The target was RimM, a 16S rRNA processing protein from Thermoanaerobacteraceae.

Target sequence: MVRLVEKIVVTRPVVIKVKLTPRYREILLARLGHALELAERELKRVEAELGQLQGKSQAEALEHLRREKVAARDRLRQQYESVKNLPLGTELVQGRTESLVEVGVGDEASRLGPVEIVIEEGKIVAVREQGL

Starting binder: SEKERIAVEALERLKSKGYEQYSELYRLFREFLEEKEKGNELAALILKSKVKDEYLFAIVFPPPEDQKKLDEVLSVIQ

A model of the two together, with the target as the first chain:
Amino acid sequence: MVRLVEKIVVTRPVVIKVKLTPRYREILLARLGHALELAERELKRVEAELGQLQGKSQAEALEHLRREKVAARDRLRQQYESVKNLPLGTELVQGRTESLVEVGVGDEASRLGPVEIVIEEGKIVAVREQGL
Amino acid sequence: SEKERIAVEALERLKSKGYEQYSELYRLFREFLEEKEKGNELAALILKSKVKDEYLFAIVFPPPEDQKKLDEVLSVIQ
């Protein structure tokens, strides 16, 4: 006996974007400024500990850690300048997730493709389907 | 500890949303707790520092509703 399945549920990618407004830019710059301040404090702490250590093995591990802290600080600086200079209306990726979608024989293949959800000031202002 | 348990639970909920930054934060946080439990003080210190870095990147772009869960992570690593 053959059982026909009319529709099934699968996942599709979802990209959540937030439109850059003057208010959102201020929020992001404040968050980045705070994160950068914390990163700079951590770097100074690691540098101070390196100055106190004389053993090779501990110094090597802390030197690796210092380089990672420098990279983290530099990445945050780069993000800060990017957000500062982006045009208003730029859509920034907040995150990527998945949604459930029902598909069956006859549906457009684009139903399996990604969806973009654009948020502006706390409201969804666009839902866009991307093709395969 | 209870703070650690709560933070793991919060990160599991965040990880389930599928965002890459939450998955990386969760992975590092679990490694940190594992090394701490083993008594590997240097490894735990290094991992704690990496968790702090990943936390900083995770707090920049999160949806507003995720901030409280991220606060639970901060309470363990500060």

Every structure and every change in binding described here was predicted by computation, and none was confirmed by measurement.

The first design carried four binder mutations: K17->E, G18->D, F57->Y and I59->V. Originally, K17 made a backbone hydrogen bond to target T97, F57 lay against target A72, R75 and L76, and G18 and I59 grazed target R96 and R31, respectively. Against the target, this variant was predicted to perform worse than the incumbent, our best design so far and here the starting binder. It had no reliable pose, so no single mutation could be blamed.

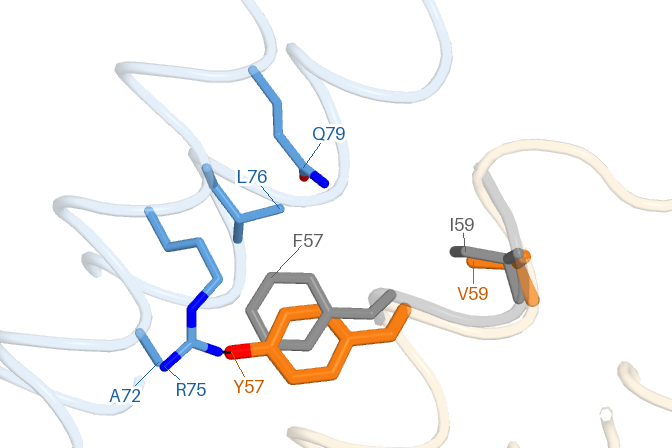
F57->Y and I59->V with target A72, R75, L76 and Q79, showing old side chains in gray, new ones in orange and target residues in blue. Only one of the repeated predictions is pictured each time, with dashes for its possible hydrogen bonds; the text counts only contacts that most of the models share.

Next came F57->T alone, replacing the ring that rested on target A72, R75 and L76. The prediction: likely a poorer binder than the incumbent. Again the pose was uncertain, but threonine was plausibly too small to cover that patch.

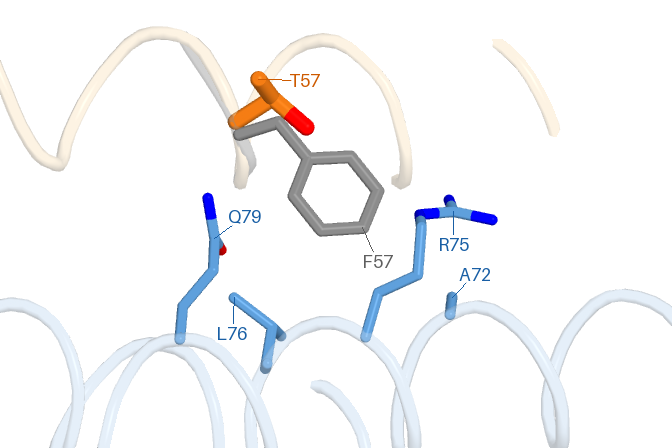
F57->T with target A72, R75, L76 and Q79.

E20->D shortened an acidic side chain in the binder's second helix that had no stable contact with the target. Set against the incumbent, it was computed to be about equivalent. Aspartate found no partner either, and the starting binder stayed.

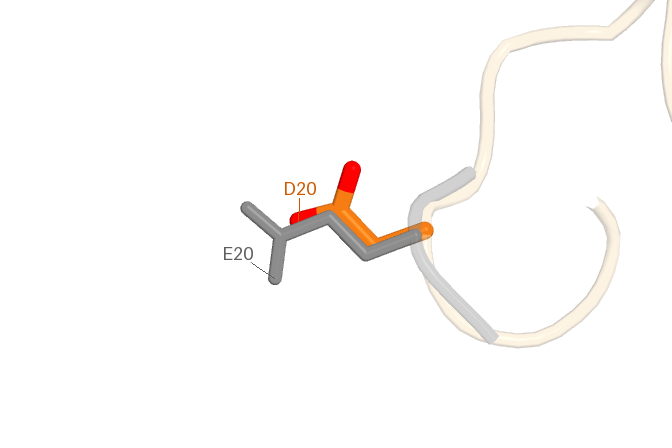
E20->D, with no target residue close enough to draw.

L42->F changed a leucine in the binder's third helix, also without a lasting target contact. This variant was predicted to perform better than the incumbent. The ring settled against target Q58 and A61, probably reaching helical surface that leucine had missed. We carried F42 forward.

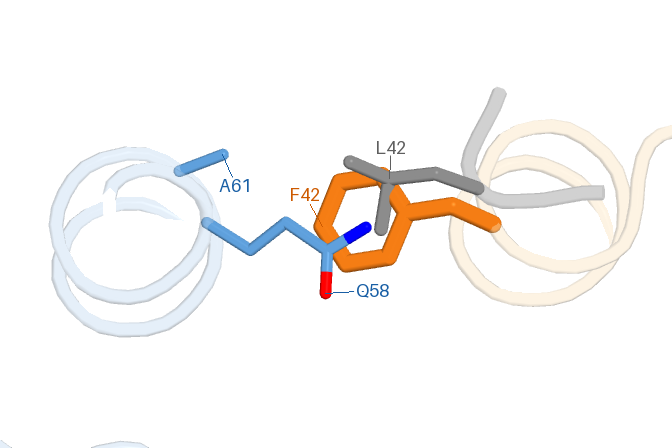
L42->F with target Q58 and A61.

Further along that helix, K48->R replaced a lysine that made no consistent contact. In the model, the result was likely on par with the incumbent. Arginine kept the charge and likewise engaged nothing steadily, so K48 remained.

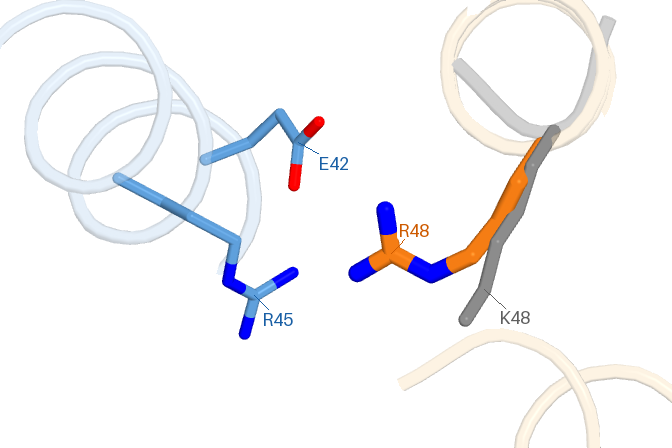
K48->R with target E42 and R45.

K52->Y removed a third-helix lysine that formed a salt bridge with target E42 but also sat near the positive target R45. The computed comparison with the incumbent came out better. Tyrosine leaned on target L38 and E42 and hydrogen-bonded to the L38 backbone. Elsewhere, binder K50 gained a salt bridge to target E68, while binder P62 lost its packing against target R31. Relief of charge repulsion, added packing or both may have helped. Y52 was kept.

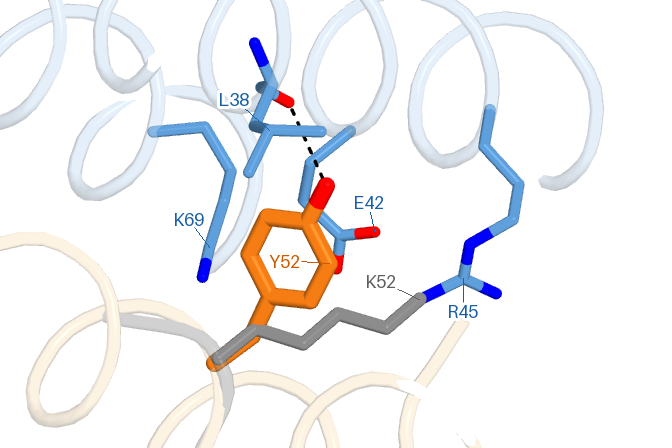
K52->Y with target L38, E42, R45 and K69.

The next design combined E20->M, S49->Y, F57->Y and I59->T. By now, binder E20 shared a backbone hydrogen bond with target R96, and binder S49 hydrogen-bonded to target E42 and K69 while touching L65. Binder F57 covered target A72, R75 and L76, and binder I59 skimmed target R31, H34 and A35. The variant was predicted to perform far worse than the incumbent. No dependable pose emerged. Tyrosine may have overfilled the serine's polar site, though this design could not isolate that effect.

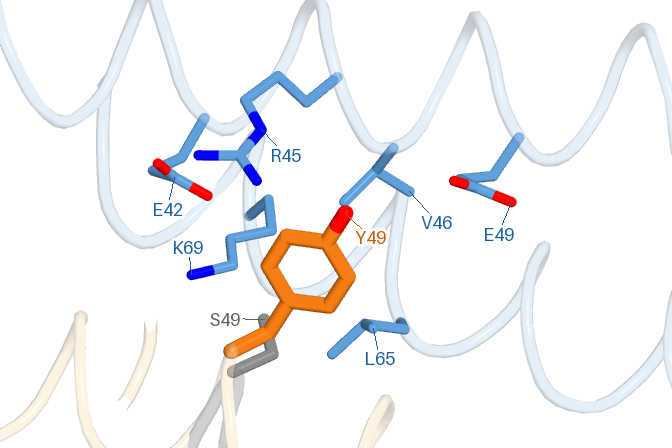
S49->Y with target E42, R45, V46, E49, L65 and K69.

F42->T took away the binder ring that now lay across target Q58, A61 and L62. The forecast: likely a far poorer binder than the incumbent. Threonine held no steady contact. Binder S49 also lost target E42 and L65, and binder K50 lost its bridge to target E68, suggesting that a large nonpolar residue helped seat this stretch of helix.

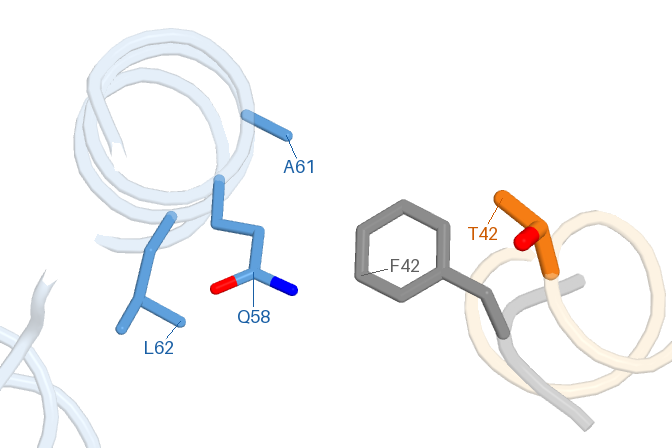
F42->T with target Q58, A61 and L62.

In the loop after the binder's third helix, P62->A replaced a proline whose backbone hydrogen-bonded to target R31. Compared with the incumbent, the modelled outcome was better. Alanine kept that bond, while binder F61 lost its packing and backbone hydrogen bond with target Q94. The contacts did not explain the gain, though the loop may have relaxed without proline. A62 joined the incumbent.

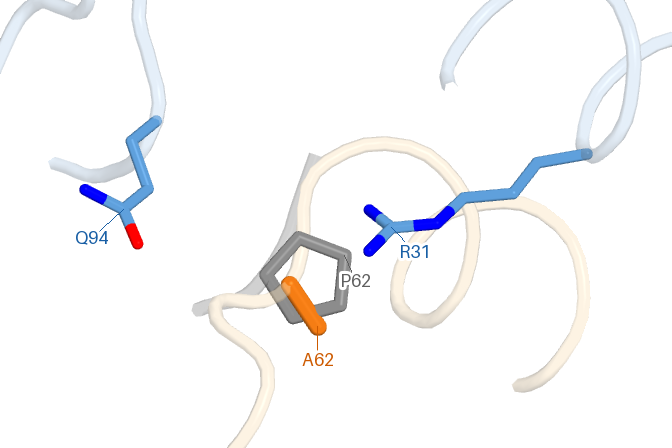
P62->A with target R31 and Q94.

I59->E put an acid late in the third helix, where isoleucine only brushed target R31. Against the target, this variant was expected to perform far worse than the incumbent. Glutamate also just brushed the arginine, forming no salt bridge, and binder L56 lost contact with target L76. Perhaps the charge gave up some water without gaining a partner.

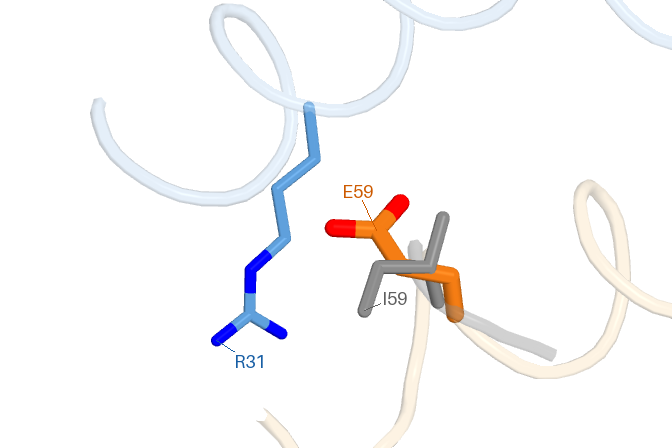
I59->E with target R31.

Then came F42->L, Y52->V, D53->T and Q67->L together. Binder F42 had touched target Q58, A61 and L62, and binder Y52 target L38 and E42. Binder D53 formed a salt bridge with target K69, and Q67, in the binder's fourth helix, grazed target R31. The prediction: likely on par with the incumbent, which stayed. L42 retained target Q58 and L62, V52 retained target E42, T53 hydrogen-bonded to target K69, and L67 pressed against target R31. Binder L45 also reached target E49, and binder I59 gained a backbone bond to target R31. Gains may have offset losses.

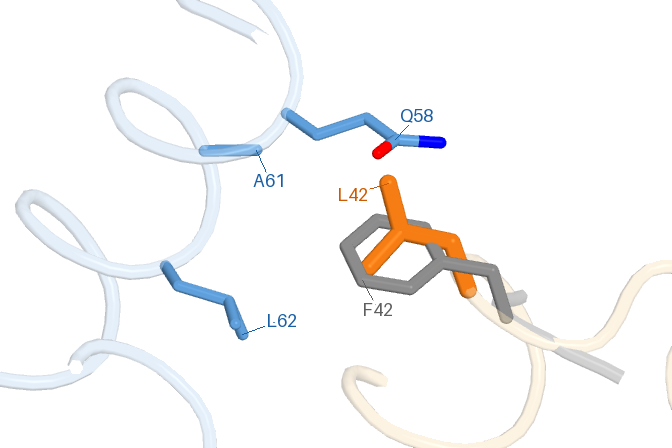
F42->L with target Q58, A61 and L62.

V60->S altered a third-helix valine that nestled against target L32 and made a backbone hydrogen bond to target R31. Relative to the incumbent, it was computed to be far worse. Serine still touched L32, but the bond disappeared, as did hydrogen bonds to target L38, R96 and T97. New contacts from binder E54 and F61 evidently did not compensate. A small polar group probably suited this greasy site poorly.

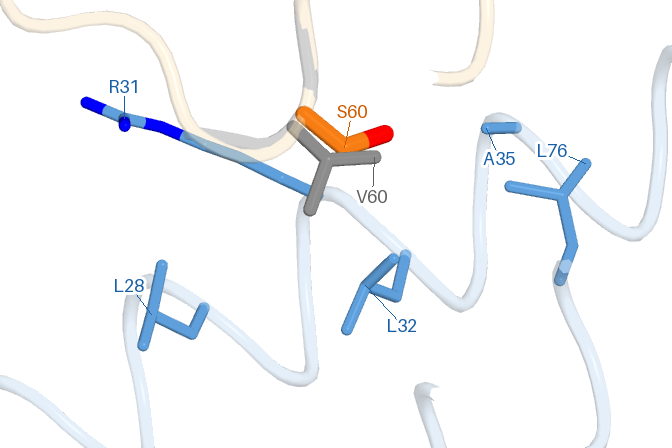
V60->S with target L28, R31, L32, A35 and L76.

Another design combined Y19->F, K50->R, I59->Y and Q67->L. Binder Y19, in a loop, rested on target strand residues I16, Q94, G95 and T97. Binder K50 paired with target E68, while binder I59 and Q67 hardly reached target R31. This variant was predicted to perform better than the incumbent. F19 kept all those strand contacts except Q94, and R50 kept the salt bridge. Y59 lay against target R31 and H34, with a backbone hydrogen bond to R31, and L67 also met that arginine. Binder F61 regained its bond to target Q94, while binder L56 lost target L76. Packing around the arginine's long side chain was a plausible reason, but no mutation could be credited alone. All four were carried forward.

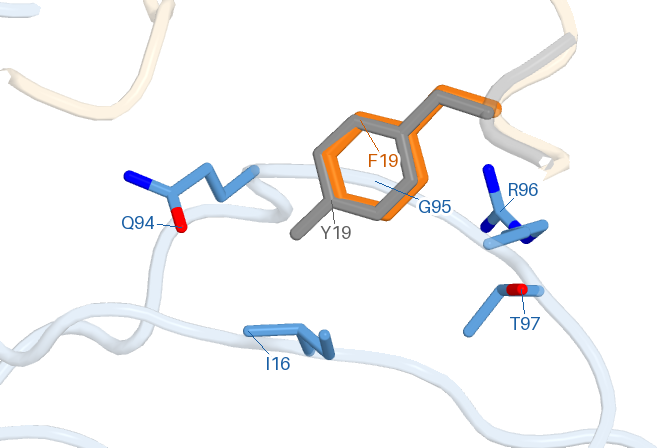
Y19->F with target I16, Q94, G95, R96 and T97.

V60->Y put an aromatic ring in place of the valine beside target R31 and L32. The modelled verdict: likely a poorer binder than the incumbent. Tyrosine kept the backbone bond and touched target R31, L32 and L76, yet binder D53 lost target A72, and binder Y59 lost its bond to target R31. The extra bulk may have displaced its neighbors.

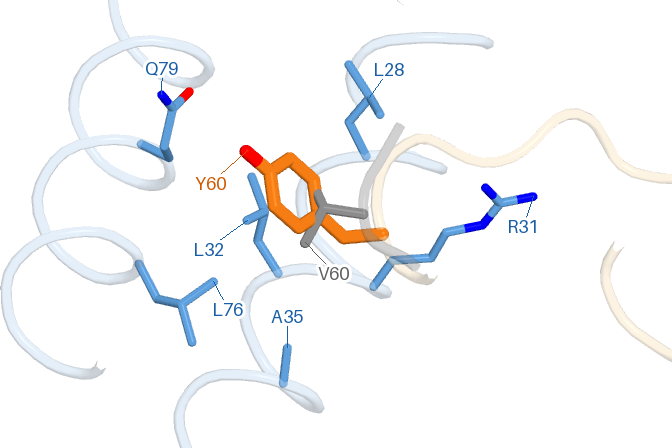
V60->Y with target L28, R31, L32, A35, L76 and Q79.

F42->M, L45->Q, D53->Q and F57->Q all fell along the third helix. Binder F42 had covered target Q58, A61 and L62, and binder L45 grazed target R45, E49 and L62. Binder D53 engaged target K69 and A72, and binder F57 target A72, R75 and L76. Against the incumbent, the computed result was worse. M42 and Q45 made only glancing contact, Q53 lost the salt bridge, and Q57 kept only target R75 while adding a hydrogen bond to target Q79. Binder S49 and Y52 lost hydrogen bonds too. Thinner packing and the missing charge pair probably both mattered.

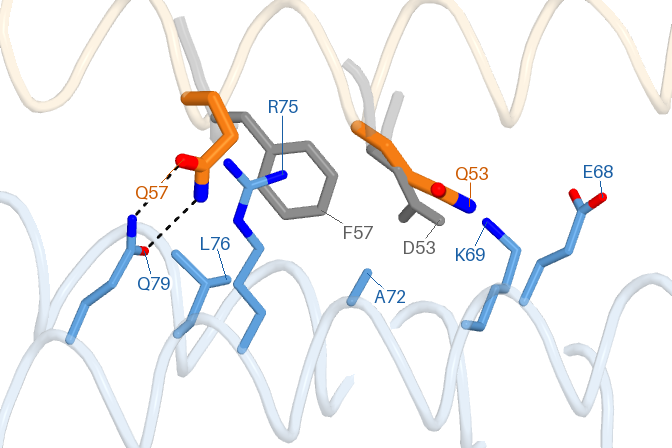
F57->Q and D53->Q with target E68, K69, A72, R75, L76 and Q79.

G18->D added a side chain to a binder loop glycine that lightly touched target R96 and T97. The variant was predicted to perform on par with the incumbent. Aspartate met target G95 and R96 and bonded to the R96 backbone, and binder E20 formed a salt bridge with that arginine. But binder K17 lost its bond to target T97, and binder F19 lost target I16 and G95. It looked like an even trade, and glycine stayed.

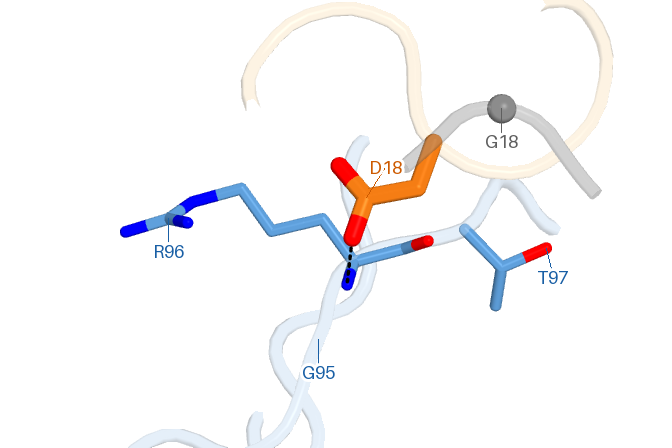
G18->D with target G95, R96 and T97.

Y52->V, now alone, removed the ring that contacted target L38 and E42 and bonded to the L38 backbone. The prediction: likely level with the incumbent, which was retained. Valine touched only target E42, and binder L56 regained target L76. This suggested that the earlier gain here owed more to removing lysine than to tyrosine's particular contacts.

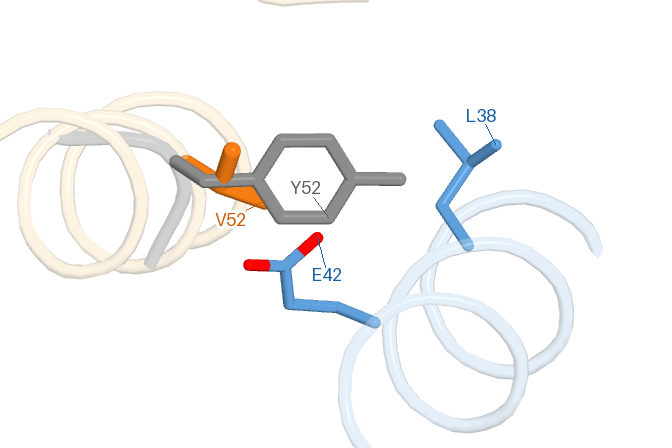
Y52->V with target L38 and E42.

V60->F again replaced the valine that sat on target L32 and bonded through its backbone to target R31. Set beside the incumbent, it was computed to be far worse. Phenylalanine kept both contacts and added target L28, but binder K17, F42 and D53 lost contacts with target T97, L62 and A72, respectively. The ring may have acted as a wedge, loosening distant parts of the interface.

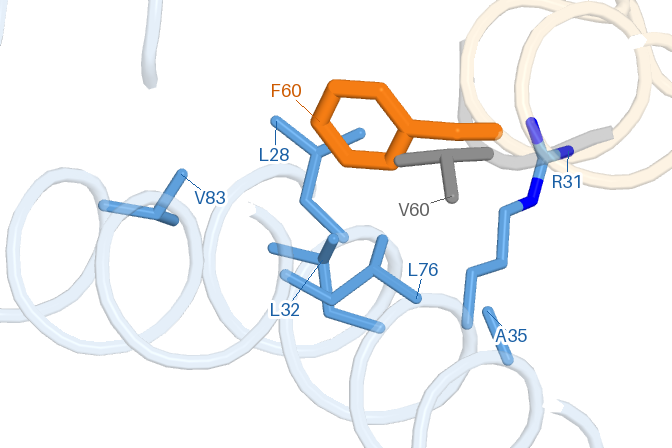
V60->F with target L28, R31, L32, A35, L76 and V83.

The best design overall therefore carried Y19->F, L42->F, K50->R, K52->Y, I59->Y, P62->A and Q67->L. It was predicted to bind far better than the starting binder, with a confidently modelled interface.

Final binder: SEKERIAVEALERLKSKGFEQYSELYRLFREFLEEKEKGNEFAALILKSRVYDEYLFAYVFAPPEDLKKLDEVLSVIQ

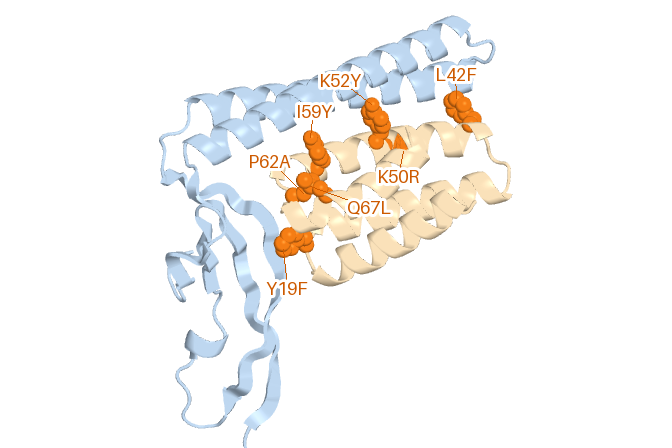
The final complex, with the target pale blue, the binder pale orange and side chains that differ from the start as orange spheres.

So what did this target want? The predictions favored a binder whose third helix laid nonpolar side chains along the target's helices: F42 on target Q58, A61 and L62, L56 on target A35, L38 and A39, F57 on target A72, R75 and L76, and a compact V60 on target L32. Among these sat polar partners, with binder S49 bonding to target E42 and K69, a positive residue at 50 facing target E68, and D53 facing target K69. At binder position 52, uncharged tyrosine and valine served about equally, and at 62 alanine was favored over proline. Binder F19 on the target's strands and binder Y59 and L67 around target R31 were favored as a group with R50.

The predictions argued against threonine at binder positions 42 and 57, lysine at 52, glutamate at 59, and either serine or an aromatic ring at 60, where extra local contacts came with losses elsewhere.